# Mutations in a nanobody directed at a Sistotremastrum DRBM domain

A glutamine on one strand of the target, a DRBM domain-containing protein from Sistotremastrum, offers its polar side chain to the long CDR3 loop of a nanobody. All structures and binding effects described here are computed, not measured.

Target sequence: MDRLKTAIKEYTFSTSRNYLDQVNELAQQKQIDLTWGESRNGPNHDVVWQAWPIVAGKAYPDYNRAGKNIQEAKRNSAQEMISIQGTETK

Starting nanobody: QVQLQESGGGLVQAGGSLTLSCAVSGLTSSIKAMGWFRQAPGKEREFVAAISSSGGSTYYTDSVKGRFTISRDNAKNTVFLQMNSLKPEDTAVYYCAALLFDVESFRVRVGAYLYWGQGTQVTVSS

Folding the sequences together gives this model.
């Protein structure tokens, strides 16, 4: 995780591109093993998908985020990974 | 790792009041919203109220609006549910829960909350 955090902090993300794709590409460029945990919770009529990063085989649930589908959950998780570097003013 | 512990449940007569508390510990800076849910026997766990970590936004299910108030004490990492004008249909186990992101549409959804307390029983007798 520390190598990935450093890479994110140094990287200039484009607002015109999907942040999930950019995080995945950055991890690949730095040869960091990044995959995504997935879960599905809630009643069948109201399912919430959740995702979190798995870095070098270790899950990081502090970046767990939800969405109405798995891609949205992953995008929200990736956004949180990026936002921590700049969100302390909230 | 976030830990939640409810307290303040009990037996109360219809029309009475209770205050529930939720003590929050661990990685509290990761919490973006807190919610209260309840589960009556044989029913699904349902949303009651939520509050943003900033305290600026509150949400209530319709059946409790005007009777219940969610609030927080940031200094003590404690969330409260003030329950007034209690009715027998409010009888349930009440759970506090933590949401690690603040998207309005997910505040009411049980599946979005990852950390849960053990629950506290509220019984309202007629």
């Amino acid at each position: 995780m520390d190598r990935l955090k450093t890479a994110i902090k140094e990287y200039t993300f484009s607002t015109s591109r999907n942040y999930l794709d950019q995080v995945n590409e950055l991890a690949q460029q730095k040869q960091i093993d990044l995959t995504w945990g997935e879960s599905r919770n809630g009643p069948n009529h109201d399912v919430v998908w959740q995702a979190w990063p798995i870095v070098a085989g270790k899950a990081y649930p502090d970046y767990n985020r939800a969405g109405k589908n798995i891609q949205e959950a992953k995008r929200n998780s990736a956004q949180e990974m990026i936002s921590i570097q700049g969100t302390e003013t909230k | 790792q976030v830990q939640l512990q409810e307290s303040g449940g009990g037996l109360v007569q219809a029309g009475g009041s209770l205050t529930l508390s939720c003590a929050v510990s661990g990685l509290t800076s990761s919490i973006k919203a807190m919610g209260w849910f309840r589960q009556a026997p044989g029913k699904e766990r349902e949303f009651v109220a939520a509050i943003s970590s900033s305290g600026g936004s509150t949400y209530y299910t319709d059946s409790v609006k005007g009777r219940f108030t969610i609030s927080r004490d940031n200094a003590k990492n404690t969330v409260f549910l003030q329950m007034n004008s209690l009715k027998p249909e409010d009888t349930a186990v009440y759970y506090c829960a933590a949401l690690l992101f603040d998207v309005e549409s997910f505040r009411v959804r049980v599946g979005a909350y990852l950390y849960w307390g053990q629950g506290t029983q509220v019984t309202v007798s007629s």

Numbering is sequential along each chain and follows no antibody scheme. In the starting design, which is the first lead, the backbones of binder G111 and A112 hydrogen-bond to that glutamine, target Q50, and L114 rests against it. Binder F101 lies on target R65 and A66, and F106 on target V48 and A66. Binder R109 forms a salt bridge with target D46, hydrogen-bonds to the V47 backbone and leans on V48. All mutations are in the binder, in CDR3 unless noted.

## F106->Y, R109->K, G111->M and L114->V

In the computational screen, these mutations are predicted to weaken binding. The candidate cannot be placed reliably, so its contacts are unknown. Lysine keeps the charge facing target D46, but with fewer hydrogen-bond donors, and methionine adds bulk where the binder backbone meets target Q50. The starting design remains the current lead.

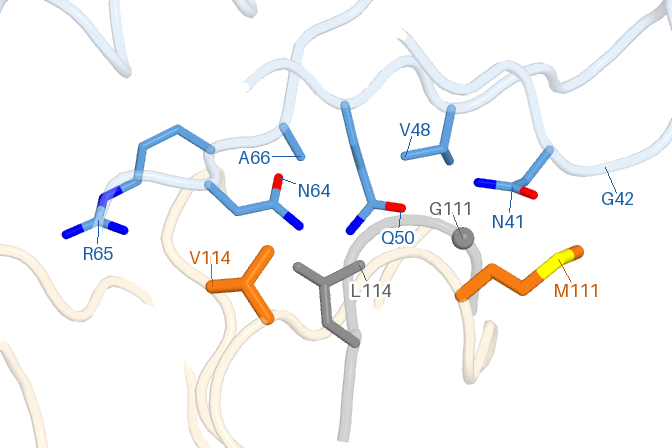
G111->M and L114->V near target V48, Q50 and N64, with old side chains gray, new ones orange and target residues blue. In every panel, a dashed line is a polar contact in that particular model; the discussion ignores those that don't recur across predictions.

## R109->A, G111->N and L114->F

Against the target, this form is predicted to perform worse than the current lead, and it is dropped. Its pose is uncertain. Alanine cannot pair with target D46, and asparagine may restrict a backbone that glycine lets approach target Q50.

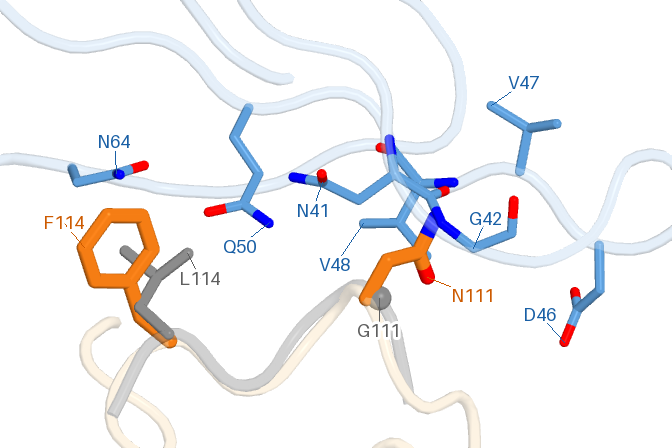
L114->F and G111->N, overlaid on the earlier pose, near target N41, Q50 and N64.

## S53->R and L114->F

This variant shows improved predicted binding and becomes the current lead. Position 114 trades contact with target Q50 for packing on target W52, a natural partner for an aromatic ring. Position 53, in CDR2, makes no lasting contact as either residue. The ring is the more visible explanation, though the mutations are not separated.

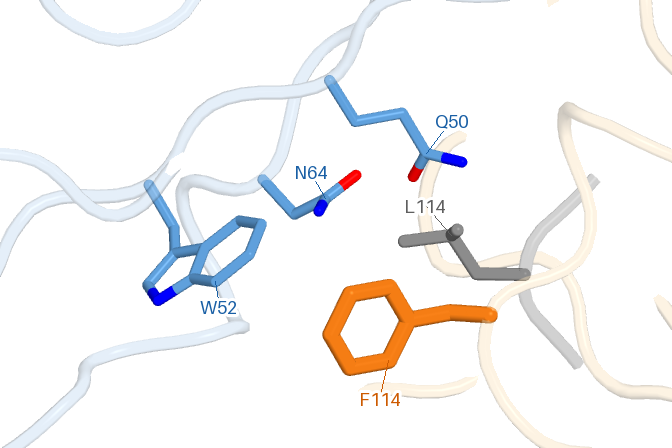
L114->F with target Q50, W52 and N64.

## V110->Y and A112->L

With these mutations, modelled binding weakens sharply, and the current lead stands. No dependable pose emerges. Binder V110 only grazes target G42 and P43, while A112 bonds to target Q50 through its backbone. Larger side chains may prevent that close approach.

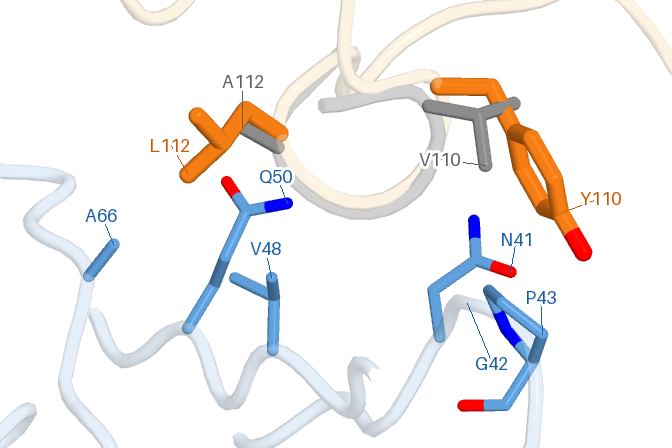
A112->L and V110->Y near target G42, P43 and Q50.

## R109->L, V110->Q and A112->P

The screen predicts much weaker binding for this set, which is discarded. The model finds no settled pose. Leucine cannot replace arginine's salt bridge to target D46, and proline, which is rigid and lacks a backbone NH, could disturb the bond from position 112 to target Q50.

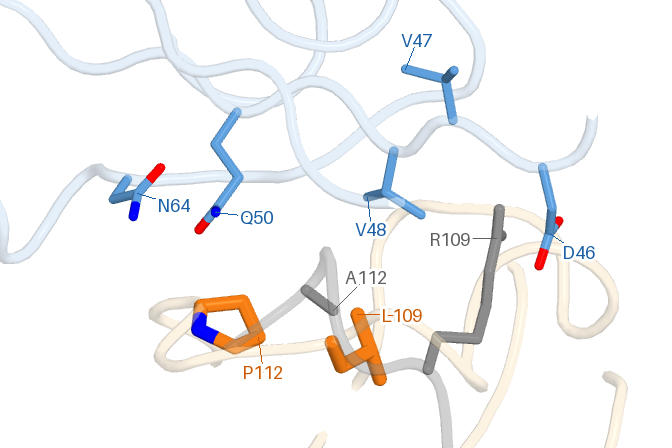
R109->L and A112->P near target D46, V48 and Q50.

## G111->L, A112->N, F114->I and Y115->G

This form is expected to perform far worse than the current lead and is not kept. Its placement is unresolved. Both small residues bonded to target Q50 grow, and the ring on target W52 disappears. Binder Y115 only brushes target P61, but glycine there might loosen the loop's base.

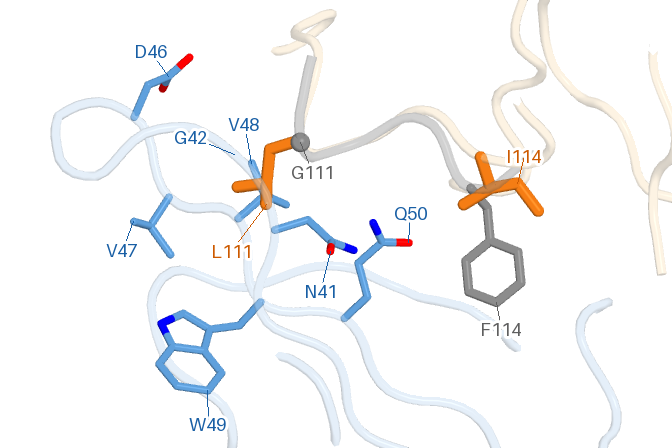
G111->L and F114->I, overlaid on the earlier pose, near target N41, W49 and Q50.

## F101->Y, V103->Y, S105->E and R109->S

The variant shows improved binding in the model and becomes the current lead. Two positions without stable contacts now engage: Y103 packs on target A66 and hydrogen-bonds to its backbone, and E105 forms a salt bridge with target K68. Y101 keeps target R65 but leaves N64 and A66. S109 replaces arginine's broader contacts with a hydrogen bond to target D46.

Elsewhere, binder F106 extends onto target G67 and K68, the G111 backbone gains a bond to target N41, and F114 leaves target W52 to lie on P61 and N64. Fuller coverage of target A66 through K68 plausibly explains the gain, but no single mutation can be credited.

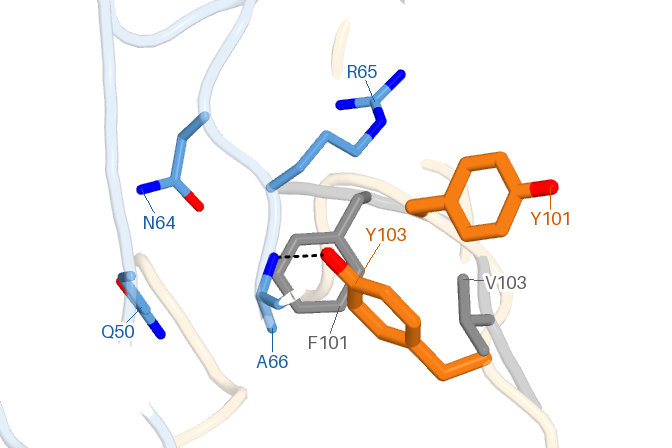
F101->Y and V103->Y with target N64, R65 and A66.

## Y103->V and S109->R

With these two reversions, predicted binding weakens greatly, so the current lead is retained. R109 recovers its salt bridge to target D46 and its contacts with V47 and V48, while V103 loses hold of target A66. The tyrosine's contacts seem to be worth more than the restored charge pair, although arginine could carry a cost of its own.

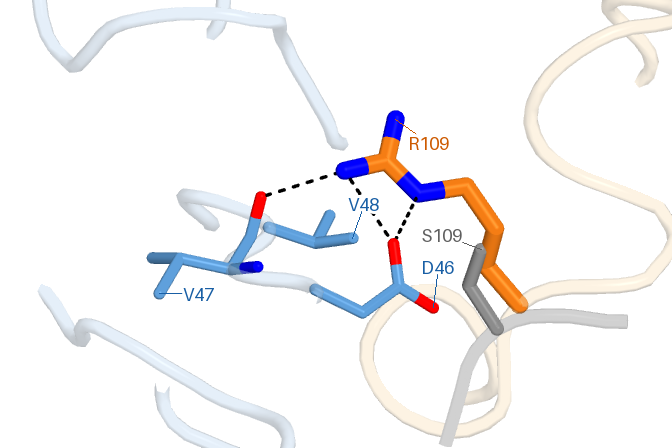
S109->R with target D46, V47 and V48.

## L27->I, E105->D, G111->Y and Y113->R

In the screen, this combination is predicted to weaken binding substantially and is set aside. It yields no trustworthy pose. Aspartate may be too short to reach target K68, and tyrosine may crowd the backbone bonds to target N41 and Q50. Binder L27, in CDR1, and Y113 have only glancing contacts, with target D62 and Q50 respectively.

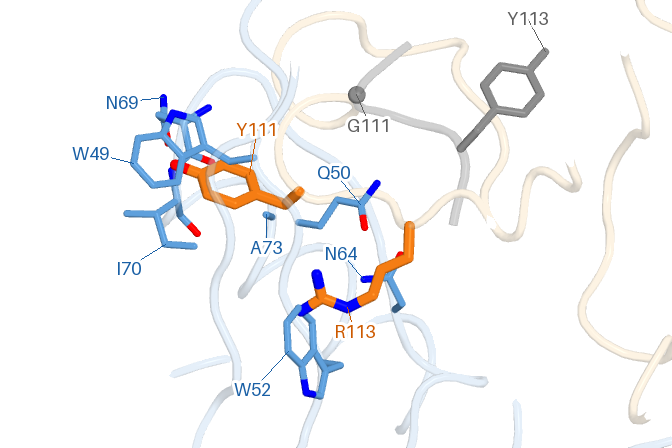
G111->Y and Y113->R, overlaid on the earlier pose, near target W49, Q50 and W52.

## Y101->F, Y103->V, S109->R and F114->I

This form performs far worse than the current lead in the prediction and is not adopted. F101 spreads over target N64, R65 and A66, R109 regains its salt bridge to target D46, and I114 sits on target Q50 instead of P61 and N64. V103 again disengages. Although unchanged, binder E105 loses its bridge to target K68, and F106 loses target G67 and K68, suggesting that these contacts depend on how the surrounding loop sits.

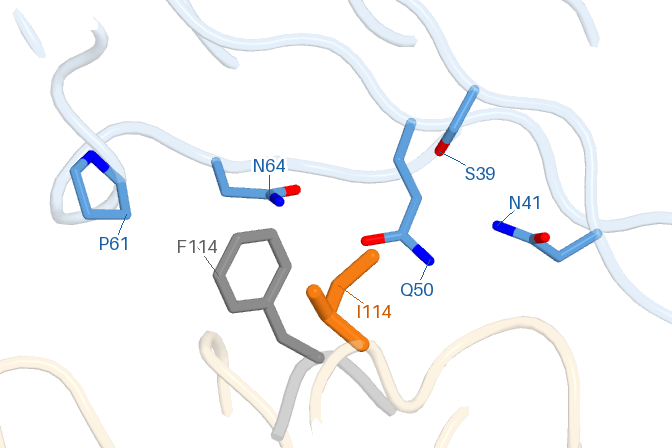
F114->I with target Q50, P61 and N64.

## Y103->F, F106->R, G111->T and Y115->S

The variant shows greatly reduced predicted binding, and the current lead stays. No pose is convincing. Phenylalanine lacks the hydroxyl that may bond position 103 to the target A66 backbone, arginine brings positive charge toward target K68, and threonine branches close to the backbone at 111. Binder Y115 has no persistent contact to lose.

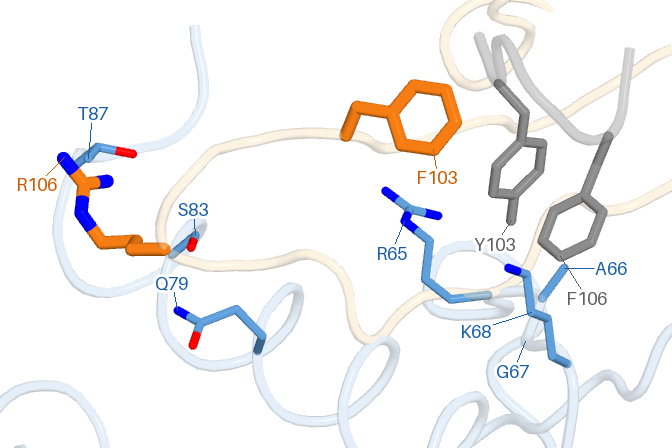
F106->R and Y103->F, overlaid on the earlier pose, near target A66, G67 and K68.

## Y103->Q, F106->M, A112->F and F114->S

With these mutations, computed binding falls steeply, and they are not carried forward. The candidate has no well-defined position. It gives up the rings covering target V48, A66 through K68, P61 and N64, and adds a ring at the small position beside target Q50. Flexible glutamine and methionine may cover this surface less well.

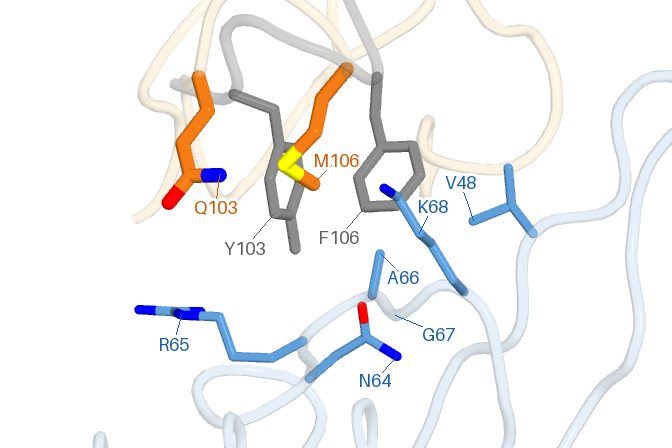
F106->M and Y103->Q, overlaid on the earlier pose, near target V48, A66 and K68.

## F106->D and F114->S

The screen predicts a large loss of binding, leaving the current lead in place. The pose is again uncertain. Aspartate might seem suited to target K68, but F106 also covers target V48, A66 and G67, a nonpolar patch where a buried charge would be costly. Serine probably also forfeits the packing on target P61 and N64.

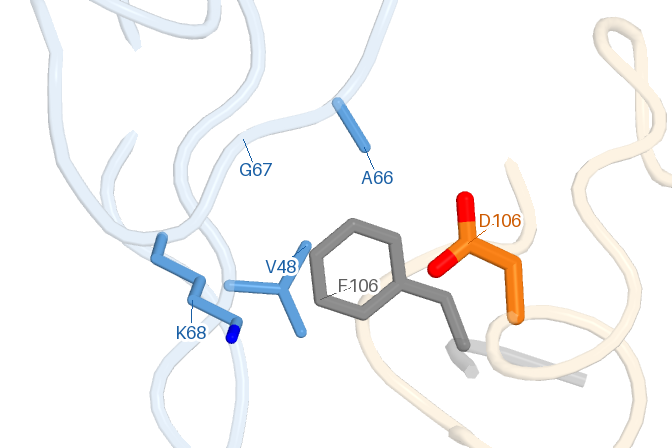
F106->D, overlaid on the earlier pose, with target V48, A66, G67 and K68.

## L100->Y, S109->D and G111->N

This form is predicted to fare far worse than the current lead and is dropped. It cannot be positioned with confidence. Aspartate at 109 would face the like charge of target D46, and glycine 111 is replaced again. Binder L100 only skims target P61, N64 and R65, and whether tyrosine fits there is unresolved.

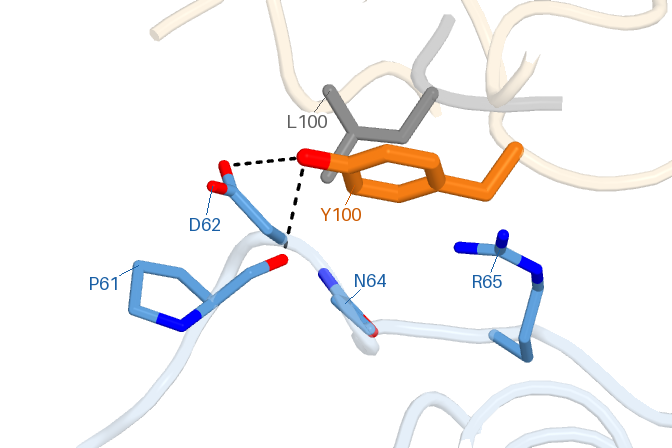
L100->Y near target P61, D62, N64 and R65.

## S30->Y, Y103->N and V110->H

The variant shows much lower modelled binding and is not retained. No reliable pose is available. Binder S30, in CDR1, and V110 have marginal contacts with target D62 and D46 respectively. The clearest suspect is asparagine at 103, which can hydrogen-bond but lacks tyrosine's reach and packing surface for target A66.

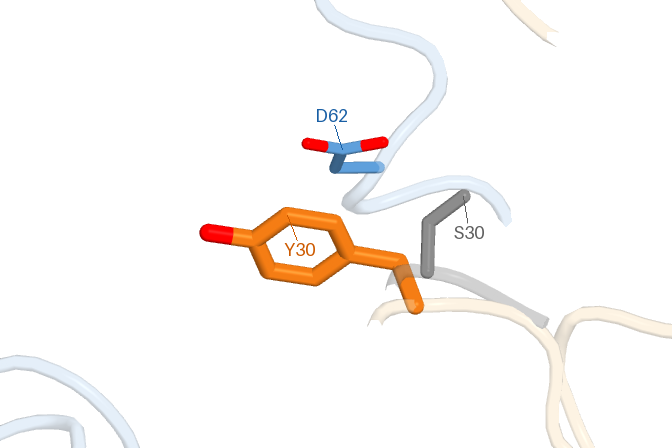
S30->Y, overlaid on the earlier pose, with target D62.

## R53->S, L100->N and F114->L

With these mutations, predicted binding improves greatly, and the candidate becomes the current lead. N100 hydrogen-bonds to the backbone of target N64, where leucine made only light contact. L114 keeps packing on target N64 but leaves P61, and CDR2 position 53 still has no stable contact. The new hydrogen bond is a plausible cause, but the two accompanying reversions may contribute.

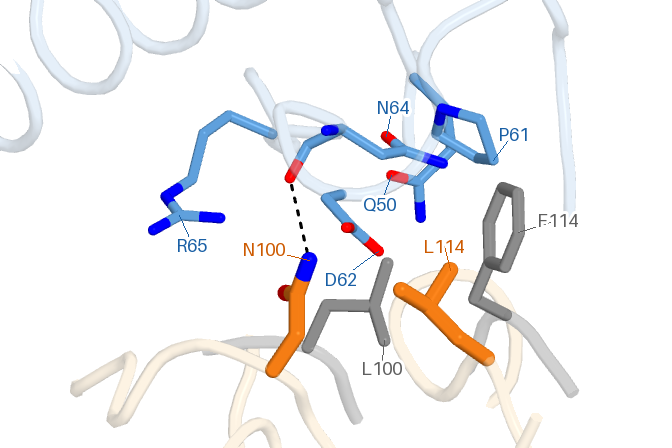
L100->N and F114->L with target P61, N64 and R65.

## The final design

This last candidate is the best overall, with far better predicted binding than the start and an interface modelled with moderate confidence. It carries L100->N, F101->Y, V103->Y, S105->E and R109->S. Outside CDR3, framework E44 hydrogen-bonds to target H45.

Final nanobody: QVQLQESGGGLVQAGGSLTLSCAVSGLTSSIKAMGWFRQAPGKEREFVAAISSSGGSTYYTDSVKGRFTISRDNAKNTVFLQMNSLKPEDTAVYYCAALNYDYEEFRVSVGAYLYWGQGTQVTVSS

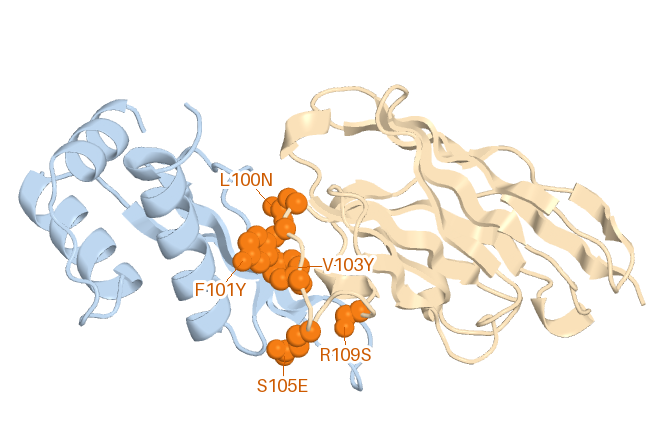
The final complex, with the target pale blue, the binder pale orange and side chains that differ from the start as orange spheres.

## What the predictions favor

The predictions favor a CDR3 that follows target N64 through K68. Asparagine at binder position 100 bonds to the target backbone, tyrosine at 101 lies on target R65, and tyrosine at 103 combines packing with a hydrogen bond at target A66. Glutamate at 105 pairs with target K68, while phenylalanine at 106 covers the adjoining nonpolar patch. Serine at 109 suffices for target D46 in this setting, and leucine at 114 for target N64.

Glycine at 111 and alanine at 112 appear to let the backbone approach target N41 and Q50. Every candidate that enlarges either residue, or replaces F106 or Y103, is predicted to bind less well. Those changes are the ones to avoid, probably along with an acid facing target D46. Because no mutation is tested alone, these preferences are inferences from combinations.